Side-chain swaps in a minibinder against a DUF2203 family protein

The starting design is a helical minibinder of 64 residues, modelled against a DUF2203 family protein from a Candidatus Melainabacteria bacterium. Every structure and effect described here is a prediction, and none rests on a binding measurement.

Target sequence: MSNTSTFSLSQAQALLPRLREQLSKANDELDSISIKIAAASQECEEAELALMAVKTDNGAVADLSALREARQRYESSIDSLTSAKREYLECFERWMVEITECGVILRDIRSGLLDFPAKKGAVDYFLCWRLGERDIDYWHLENDGFQGRRPLAVLDEYF

Starting design: DKKDDKIFRKLAIILIAAYFKSKKKGKKTSIDHLFEKFKRIKKLLEKYGPDSAIAFAKRMIKIL

In silico complex, binder last:
């Protein structure tokens, strides 16, 4: 684990067309499942309200058939929401594995933030790139992160 | 070692945040459910390494 492959700038740059496509497809699929989650969540809310409406203020139920139907709707809505969330996480895991197969670190899939492990002499650092940027133009150390990234032009000044 | 401890603490903080987020929304969440989520993330840590496990944990929290 501590001895991962590292990238040169040219190696990392050459991967960008593939990584862009992977990130775009991953986010398209995750967006589609998010719509399913939102729809299922709304149905859960509506089914819960419908179930509450069958019960009187004191919890008594005048129509047992209506109660059974409302409970079945609610239970079915919970199953659908659970299934949609599972589908989302399975989809994310598949894309995470595919995107990181080349050795890149996926920091955030939604913004498309990637770190490429790199070395200069004995010093470990990251080439940093985010979806929407044309080229890899930034670097940072392990503890600096995206917010502390610096232009590649100054890399030699630090080593 | 220290590296494994740091990763474990980061993952634990993420899961604790998920618990309070779920509780704040009024959802019924038990300690047992937290341990099941932790077991899932531990398997991901063993299979894919720490960066992937952290990315998955963050995504799991987003959809709770």
């Amino acid at each position: 684990m501590s001895n991962t492959s590292t990238f040169s700038l040219s190696q990392a740059q050459a991967l960008l067309p593939r990584l862009r496509e992977q990130l775009s497809k991953a986010n398209d699929e995750l967006d589609s499942i998010s719509i399913k989650i939102a729809a299922a969540s709304q149905e859960c809310e509506e089914a819960e309200l419908a179930l509450m409406a069958v019960k009187t203020d004191n919890g008594a139920v005048a129509d047992l058939s209506a109660l059974r139907e409302a409970r079945q709707r609610y239970e079915s809505s919970i199953d659908s929401l659970t299934s949609a969330k599972r589908e989302y996480l399975e989809c994310f895991e598949r894309w995470m594995v595919e995107i990181t197969e080349c050795g890149v670190i996926l920091r955030d899939i939604r913004s498309g933030l990637l770190d490429f492990p790199a070395k200069k002499g004995a010093v470990d650092y990251f080439l940093c790139w985010r979806l929407g940027e044309r080229d890899i133009d930034y670097w940072h150390l392990e503890n600096d992160g995206f917010q502390g990234r610096r232009p590649l032009a100054v890399l030699d000044e630090y080593f | 070692d220290k590296k494994d401890d740091k990763i474990f603490r980061k993952l634990a903080i993420i899961l604790i945040a998920a618990y309070f987020k779920s509780k704040k929304k009024g959802k019924k969440t038990s300690i047992d459910h937290l341990f099941e989520k932790f077991k899932r993330i531990k398997k991901l840590l063993e299979k894919y390494g720490p960066d992937s496990a952290i990315a998955f944990a963050k995504r799991m929290i987003k959809i709770l």

The binder's third helix lays Ser52, Phe56, Arg59, Met60 and Ile63 along a target helix bearing Tyr88, Leu89, Phe92 and Met96. Around this hydrophobic strip, binder Arg40 and Tyr48 reach from the second helix to target Glu93, binder Asp51 pairs with target Arg107, and the binder's tail meets target Lys85.

1. What happens on changing arginine 40 to asparagine and leucine 44 to histidine? In the binder's second helix, Arg40 forms a salt bridge with target Glu93, which Leu44 only grazes. The modelled interface deteriorates sharply, and the binder can no longer be placed reliably. Losing the charge pair is a plausible cause, though the two swaps are not tested apart.

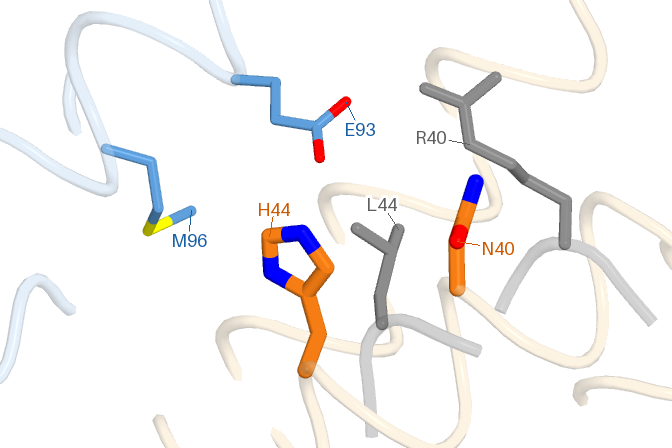
Arginine 40 to asparagine and leucine 44 to histidine near target Glu93 and Met96, with old side chains gray, new ones orange and target residues blue. Throughout, dashed lines are the polar contacts of just the one model drawn; only those that persist from model to model count as bonds in the text.

2. How does the design take tyrosine 48 to histidine with leucine 64 to alanine? Tyr48 hydrogen-bonds to target Glu93 and rests against it, Met96 and Val97, while the terminal Leu64 has a backbone hydrogen bond with target Lys85. The pair is computed to be highly unfavorable, leaving no dependable pose. Since alanine keeps its backbone groups, the smaller, more polar ring at 48 is the likelier culprit.

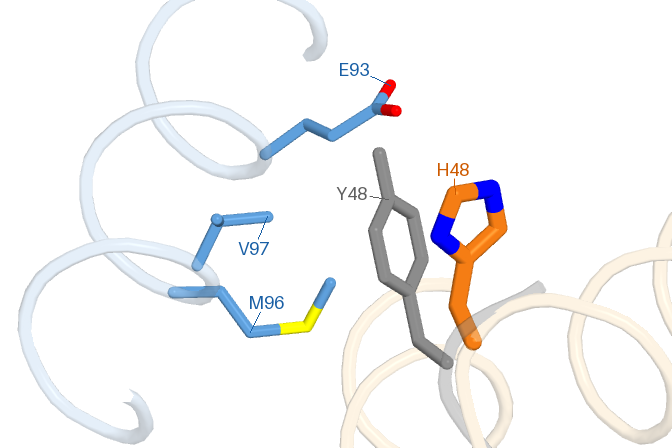
Tyrosine 48 to histidine, overlaid on the earlier pose beside target Glu93, Met96 and Val97.

3. What about tyrosine 48 to glutamate by itself? This replaces the ring lying over target Glu93, Met96 and Val97. Again the modelled interface deteriorates severely, with no trustworthy placement. Glutamate probably covers the hydrophobic residues poorly while bringing a negative charge toward target Glu93.

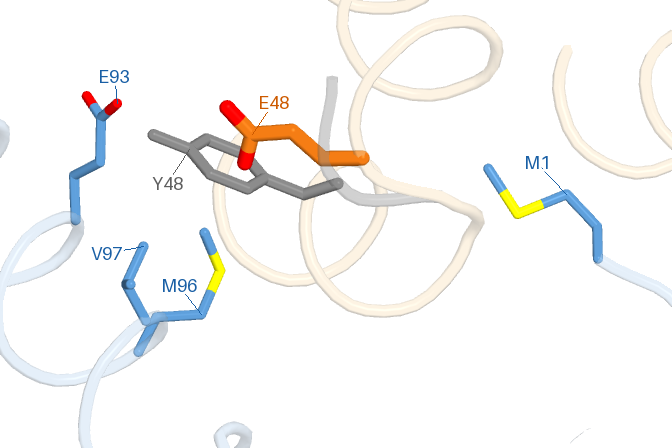
Tyrosine 48 to glutamate, overlaid on the earlier pose beside target Glu93, Met96 and Val97.

4. What comes of histidine 33 to glutamate and arginine 59 to glutamine? His33, in the second helix, has no lasting target contact. Arg59 lies against target Tyr88, Phe92 and the similarly charged Arg110, and forms a salt bridge with Asp108. The modelled interface improves, making this the best design so far. Gln59 gives up the salt bridge but keeps both aromatic contacts and hydrogen-bonds to target Tyr88. Binder Lys62 now meets target Arg110, and binder Ile63 reaches target Ile37. Glu33 makes no steady contact, so the neutral side chain at 59 may explain the gain, though neither swap is isolated.

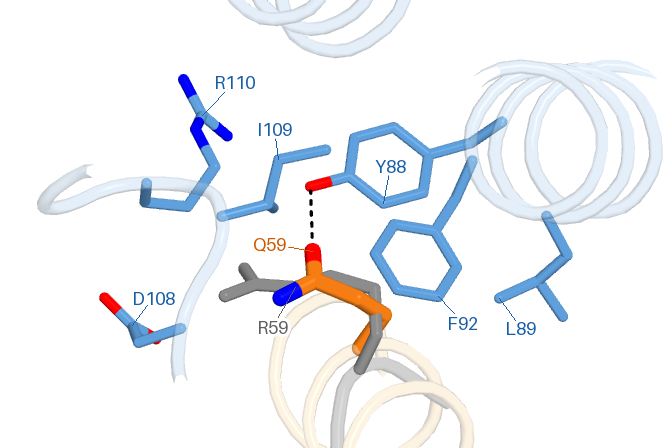
Arginine 59 to glutamine among target Tyr88, Phe92, Asp108 and Arg110.

5. Does anything shift with aspartate 51 to asparagine and lysine 62 to arginine? Both sit in the third helix, Asp51 touching target Ile105 and pairing with Arg107, and Lys62 leaning on target Arg110. The modelled interface is essentially unchanged, and the swaps are not kept. Asn51 retains the Ile105 contact and hydrogen-bonds to target Arg107, which may stand in for the salt bridge. Arg62 sits much as lysine does.

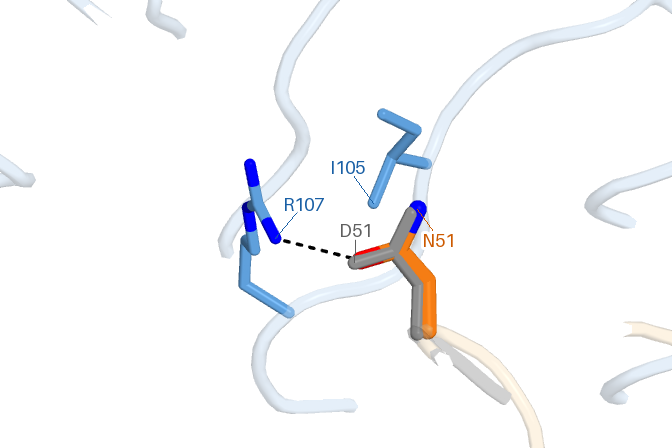
Aspartate 51 to asparagine beside target Ile105 and Arg107.

6. And lysine 62 to arginine alone? The lysine lies against target Arg110 despite their shared positive charge. This variant is computed to be about level with the best design so far, so lysine stays. Arginine preserves both the contact and the charge, apparently leaving the balance as it was.

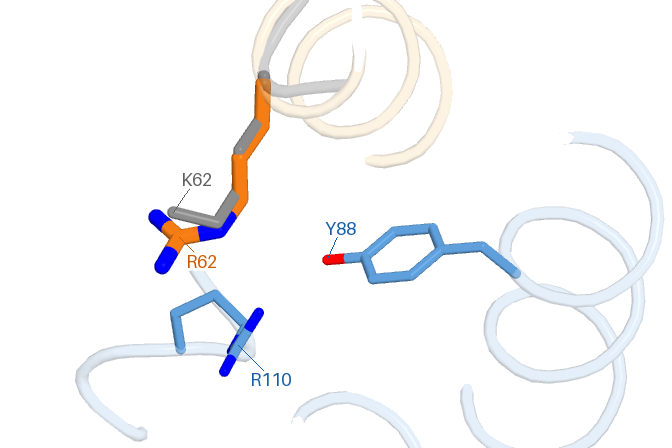
Lysine 62 to arginine beside target Tyr88 and Arg110.

7. What follows from proline 50 to leucine with lysine 62 to glycine? Pro50, early in the third helix, makes no regular contact with the target, whereas Lys62 touches target Arg110. The combination is computed to be unfavorable. Neither new residue engages the target, although binder Leu44 settles against target Glu93. Glycine removes a contact and may loosen the helix, and losing proline could also disturb its beginning.

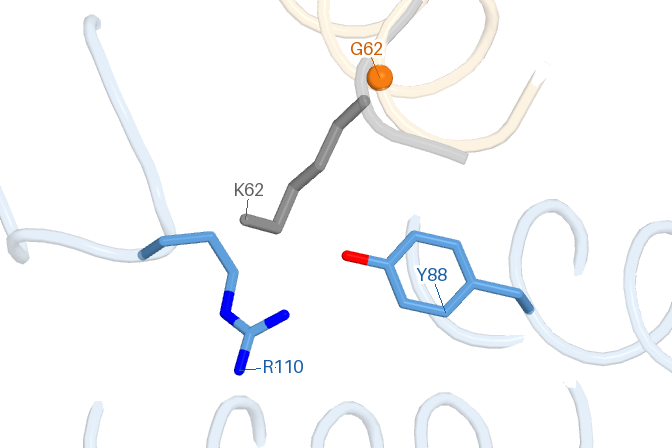
Lysine 62 to glycine beside target Tyr88 and Arg110.

8. How do tyrosine 48 to proline and proline 50 to tryptophan fare? Of the old residues, only Tyr48 engages the target, at Glu93, Met96 and Val97. A large deterioration of the modelled interface follows, and no convincing pose emerges. Proline removes the aromatic ring and probably distorts the second helix, while the bulky tryptophan's share is unknown.

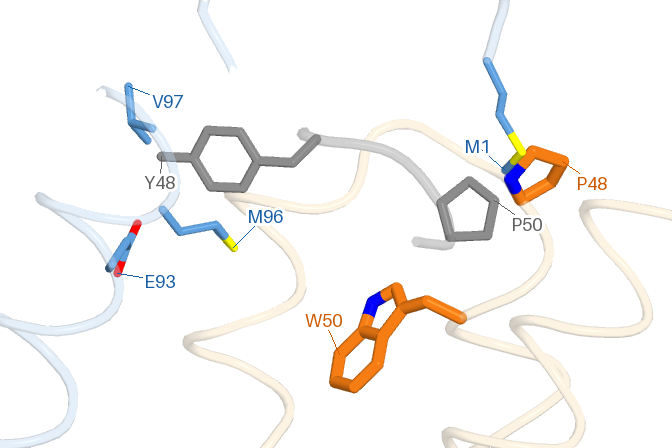
Tyrosine 48 to proline and proline 50 to tryptophan, overlaid on the earlier pose near target Glu93, Met96 and Val97.

9. What is the effect of serine 52 to aspartate and alanine 55 to glutamate? Both are small third-helix residues, Ser52 resting on target Met96 and Ala55 just brushing target Phe92 and Leu106. The modelled interface deteriorates. Asp52 still touches Met96, and Glu55 presses against target Phe92, Leu106 and Asp108 and hydrogen-bonds to the Ile109 backbone. Other contacts appear, but binder Gln59 loses its packing against target Tyr88. Placing acids against hydrophobic surface, one of them beside the target's acidic Asp108, probably costs more than the added contacts return.

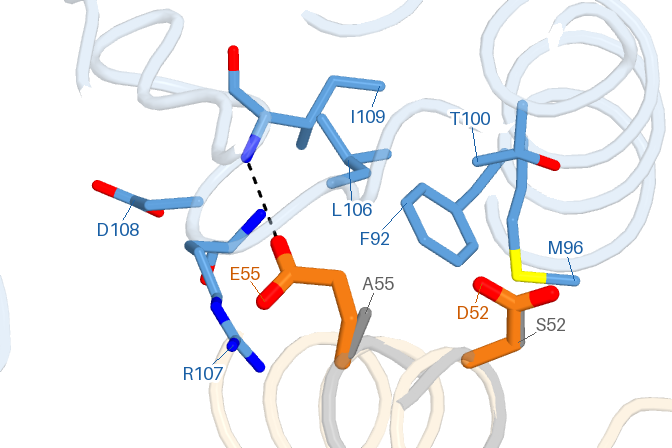
Alanine 55 to glutamate and serine 52 to aspartate among target Phe92, Met96, Leu106, Asp108 and Ile109.

10. Where do lysine 3 to glutamate and phenylalanine 56 to tyrosine lead? Lys3, in the first helix, scarcely reaches target Glu142, while Phe56 sits centrally on target Leu89 and Phe92. The variant is computed to be favorable and becomes the best design so far. Tyr56 keeps both hydrophobic contacts, Glu3 has no steady partner, and binder Lys58 gains a hydrogen bond to the backbone of target Arg107. That bond may help, but the contacts do not reveal which swap is responsible.

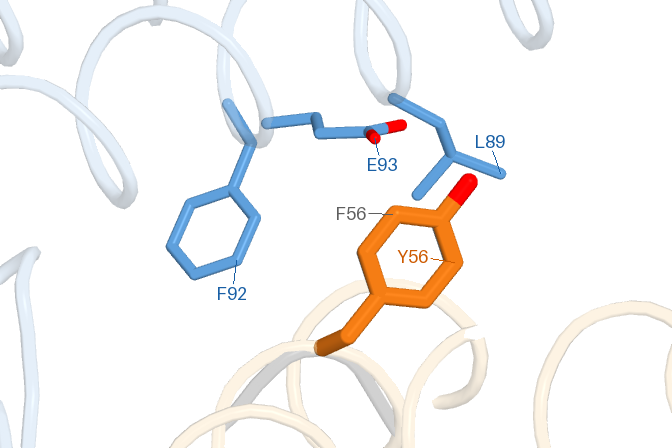
Phenylalanine 56 to tyrosine beside target Leu89, Phe92 and Glu93.

11. What if the swaps are leucine 44 to glutamate and tyrosine 48 to methionine? Leu44 lightly touches target Glu93, and Tyr48 spans target Glu93, Met96 and Val97. Here the modelled interface deteriorates greatly. Met48 reaches only Met96, Glu44 puts a negative charge near target Glu93, and binder Arg40 loses its salt bridge there. Binder Lys58 and Lys62 also lose contacts. Repulsion and reduced hydrophobic cover could both contribute.

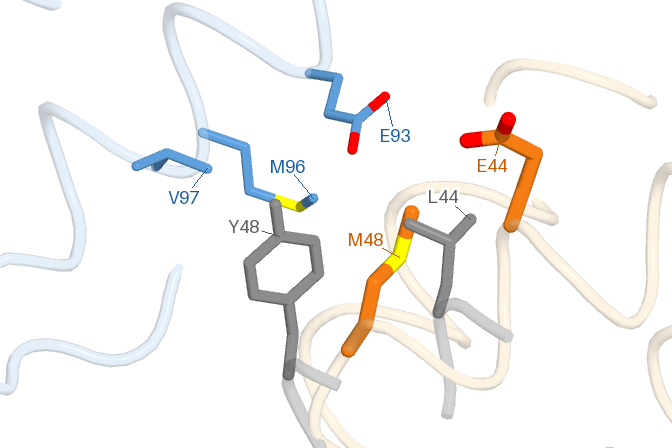
Tyrosine 48 to methionine and leucine 44 to glutamate near target Glu93, Met96 and Val97.

12. How does the third helix respond to methionine 60 to tryptophan and isoleucine 63 to histidine? Met60 touches target Leu89, while Ile63 nestles among target Ile37, Lys85, Tyr88 and Leu89, with a backbone hydrogen bond to Lys85. These swaps are computed to be strongly unfavorable, and the binder's position becomes uncertain. Tryptophan may be too large for its place, histidine too polar for its surroundings, or both.

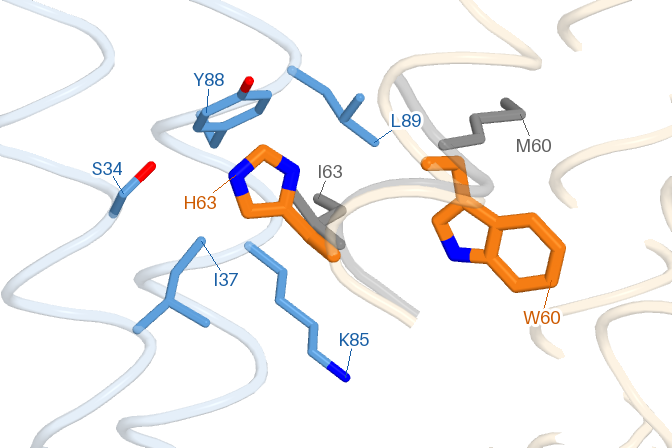
Isoleucine 63 to histidine and methionine 60 to tryptophan, overlaid on the earlier pose near target Ile37, Lys85, Tyr88 and Leu89.

13. What results from glutamine 59 to histidine with lysine 62 to arginine? Gln59 lies on target Tyr88 and Phe92 and hydrogen-bonds to the former, and Lys62 touches target Arg110. The modelled interface deteriorates. His59 contacts target Phe92 and Ile109 but leaves Tyr88, while Arg62 forms a salt bridge with target Asp108. Elsewhere some contacts form, and binder Tyr48 loses others. Because arginine at 62 made little difference earlier, suspicion falls on histidine and the lost hold on target Tyr88.

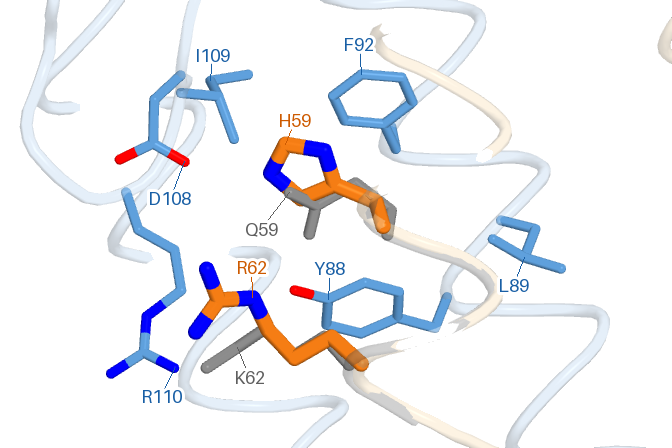
Glutamine 59 to histidine and lysine 62 to arginine among target Tyr88, Phe92, Asp108, Ile109 and Arg110.

14. What does methionine 60 to valine do? The methionine extends from the third helix onto target Leu89. With this single swap the modelled interface improves, and the variant is carried forward as the best design so far. Val60 still touches Leu89, while binder Lys28 meets target Ile78, and binder Thr29 and Glu33 hydrogen-bond to target Lys85 and Thr82, respectively. Binder Tyr48 loses its hydrogen bond to target Glu93 and its Met96 contact, and binder Lys62 eases off target Arg110. The shorter side chain may let the binder settle closer around its loop and the start of its second helix.

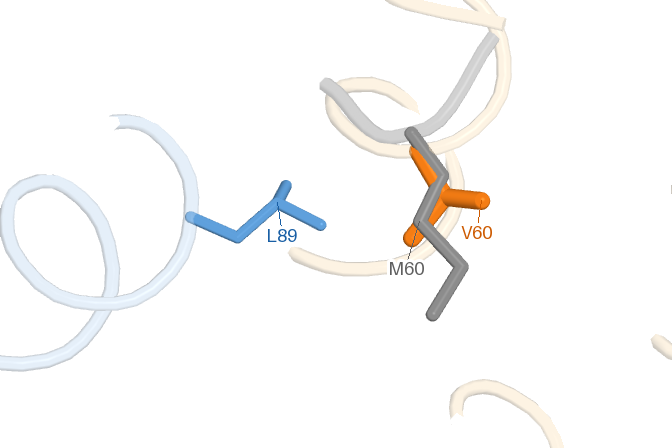
Methionine 60 to valine beside target Leu89.

15. Does leucine 15 to isoleucine matter? Leu15 belongs to the first helix and has no persistent target contact. The swap is computed to be roughly neutral and is not adopted. Isoleucine also stays clear of the target, so an exchange of similar hydrophobic residues presumably has little to alter.

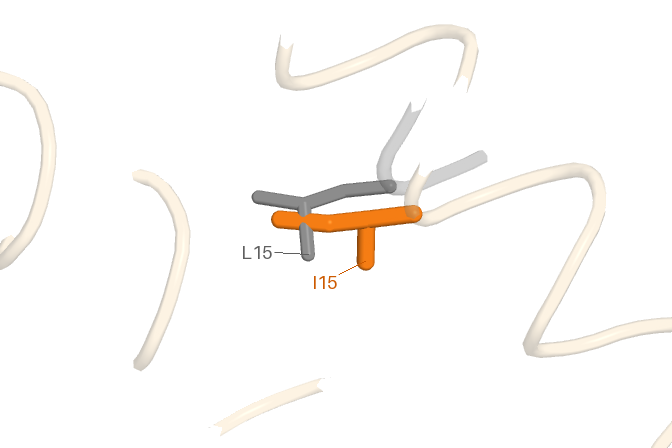
Leucine 15 to isoleucine, with no target residue near enough to show.

16. What of arginine 40 to tyrosine and leucine 64 to tryptophan? Arg40 holds the salt bridge to target Glu93, and Leu64 the backbone hydrogen bond with target Lys85. The modelled interface deteriorates by a wide margin. Tyr40 touches and hydrogen-bonds to Glu93 but cannot offset its charge, and Trp64 hardly reaches Lys85. Binder Thr29 and Glu33 also lose their bonds to target Lys85 and Thr82. Disrupted polar contacts in both regions are the likely cause, with neither swap singled out.

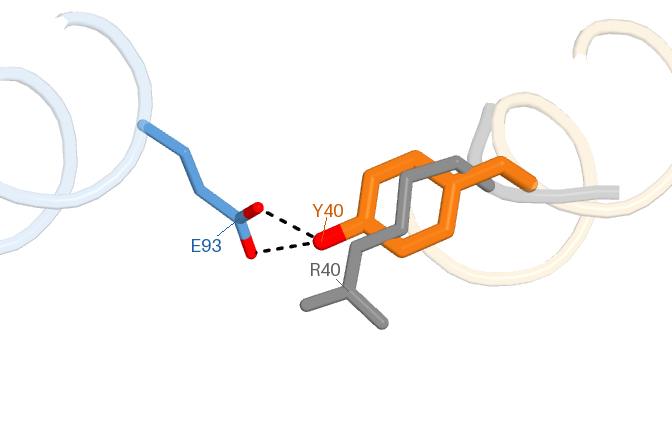
Arginine 40 to tyrosine beside target Glu93.

17. How do aspartate 51 to asparagine and lysine 62 to arginine behave with Tyr56 and Val60 in the binder? Asp51 still touches target Ile105 and pairs with Arg107, while Lys62 is merely near target Arg110. The modelled interface holds about steady, and the swaps are left out. Asn51 again keeps the packing and trades the salt bridge for a hydrogen bond, and Arg62 rests against Arg110. Binder Ile63 gains contact with target Ile37 as binder Ala55 loses target Phe92, changes that seem to cancel.

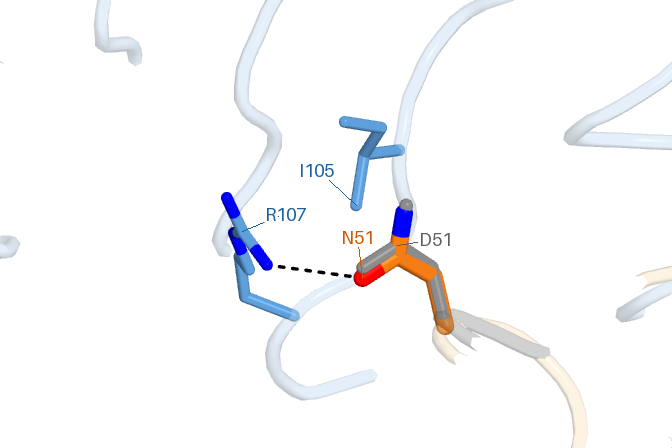
Aspartate 51 to asparagine next to target Ile105 and Arg107.

The best design overall is variant 14, whose modelled interface is confidently predicted and greatly improved over the start. It carries lysine 3 to glutamate, histidine 33 to glutamate, phenylalanine 56 to tyrosine, arginine 59 to glutamine and methionine 60 to valine.

Final design: DKEDDKIFRKLAIILIAAYFKSKKKGKKTSIDELFEKFKRIKKLLEKYGPDSAIAYAKQVIKIL

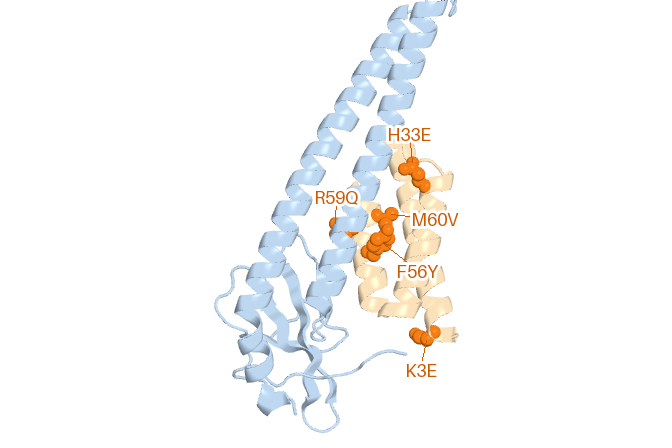
The final complex, with the target pale blue, the binder pale orange and side chains that differ from the start as orange spheres.

So what does this target want from a binder? The predictions favor a helix covering target Tyr88, Leu89 and Phe92, with an aromatic ring at binder position 56, a compact hydrophobic residue at 60, isoleucine at 63 and a glutamine at 59 that hydrogen-bonds to target Tyr88. They also favor keeping binder Tyr48 by target Val97, binder Arg40 opposite target Glu93, and hydrogen bonds to target Lys85 and Thr82. Binder position 51 accepts aspartate or asparagine, and 62 lysine or arginine.

The predictions argue against glutamate at binder position 48. On the less direct evidence of paired swaps, they also discourage other replacements of Tyr48, acids at 44, 52 and 55, loss of the positive charge at 40, tryptophan at 60 or 64, histidine at 59 or 63, and glycine at 62.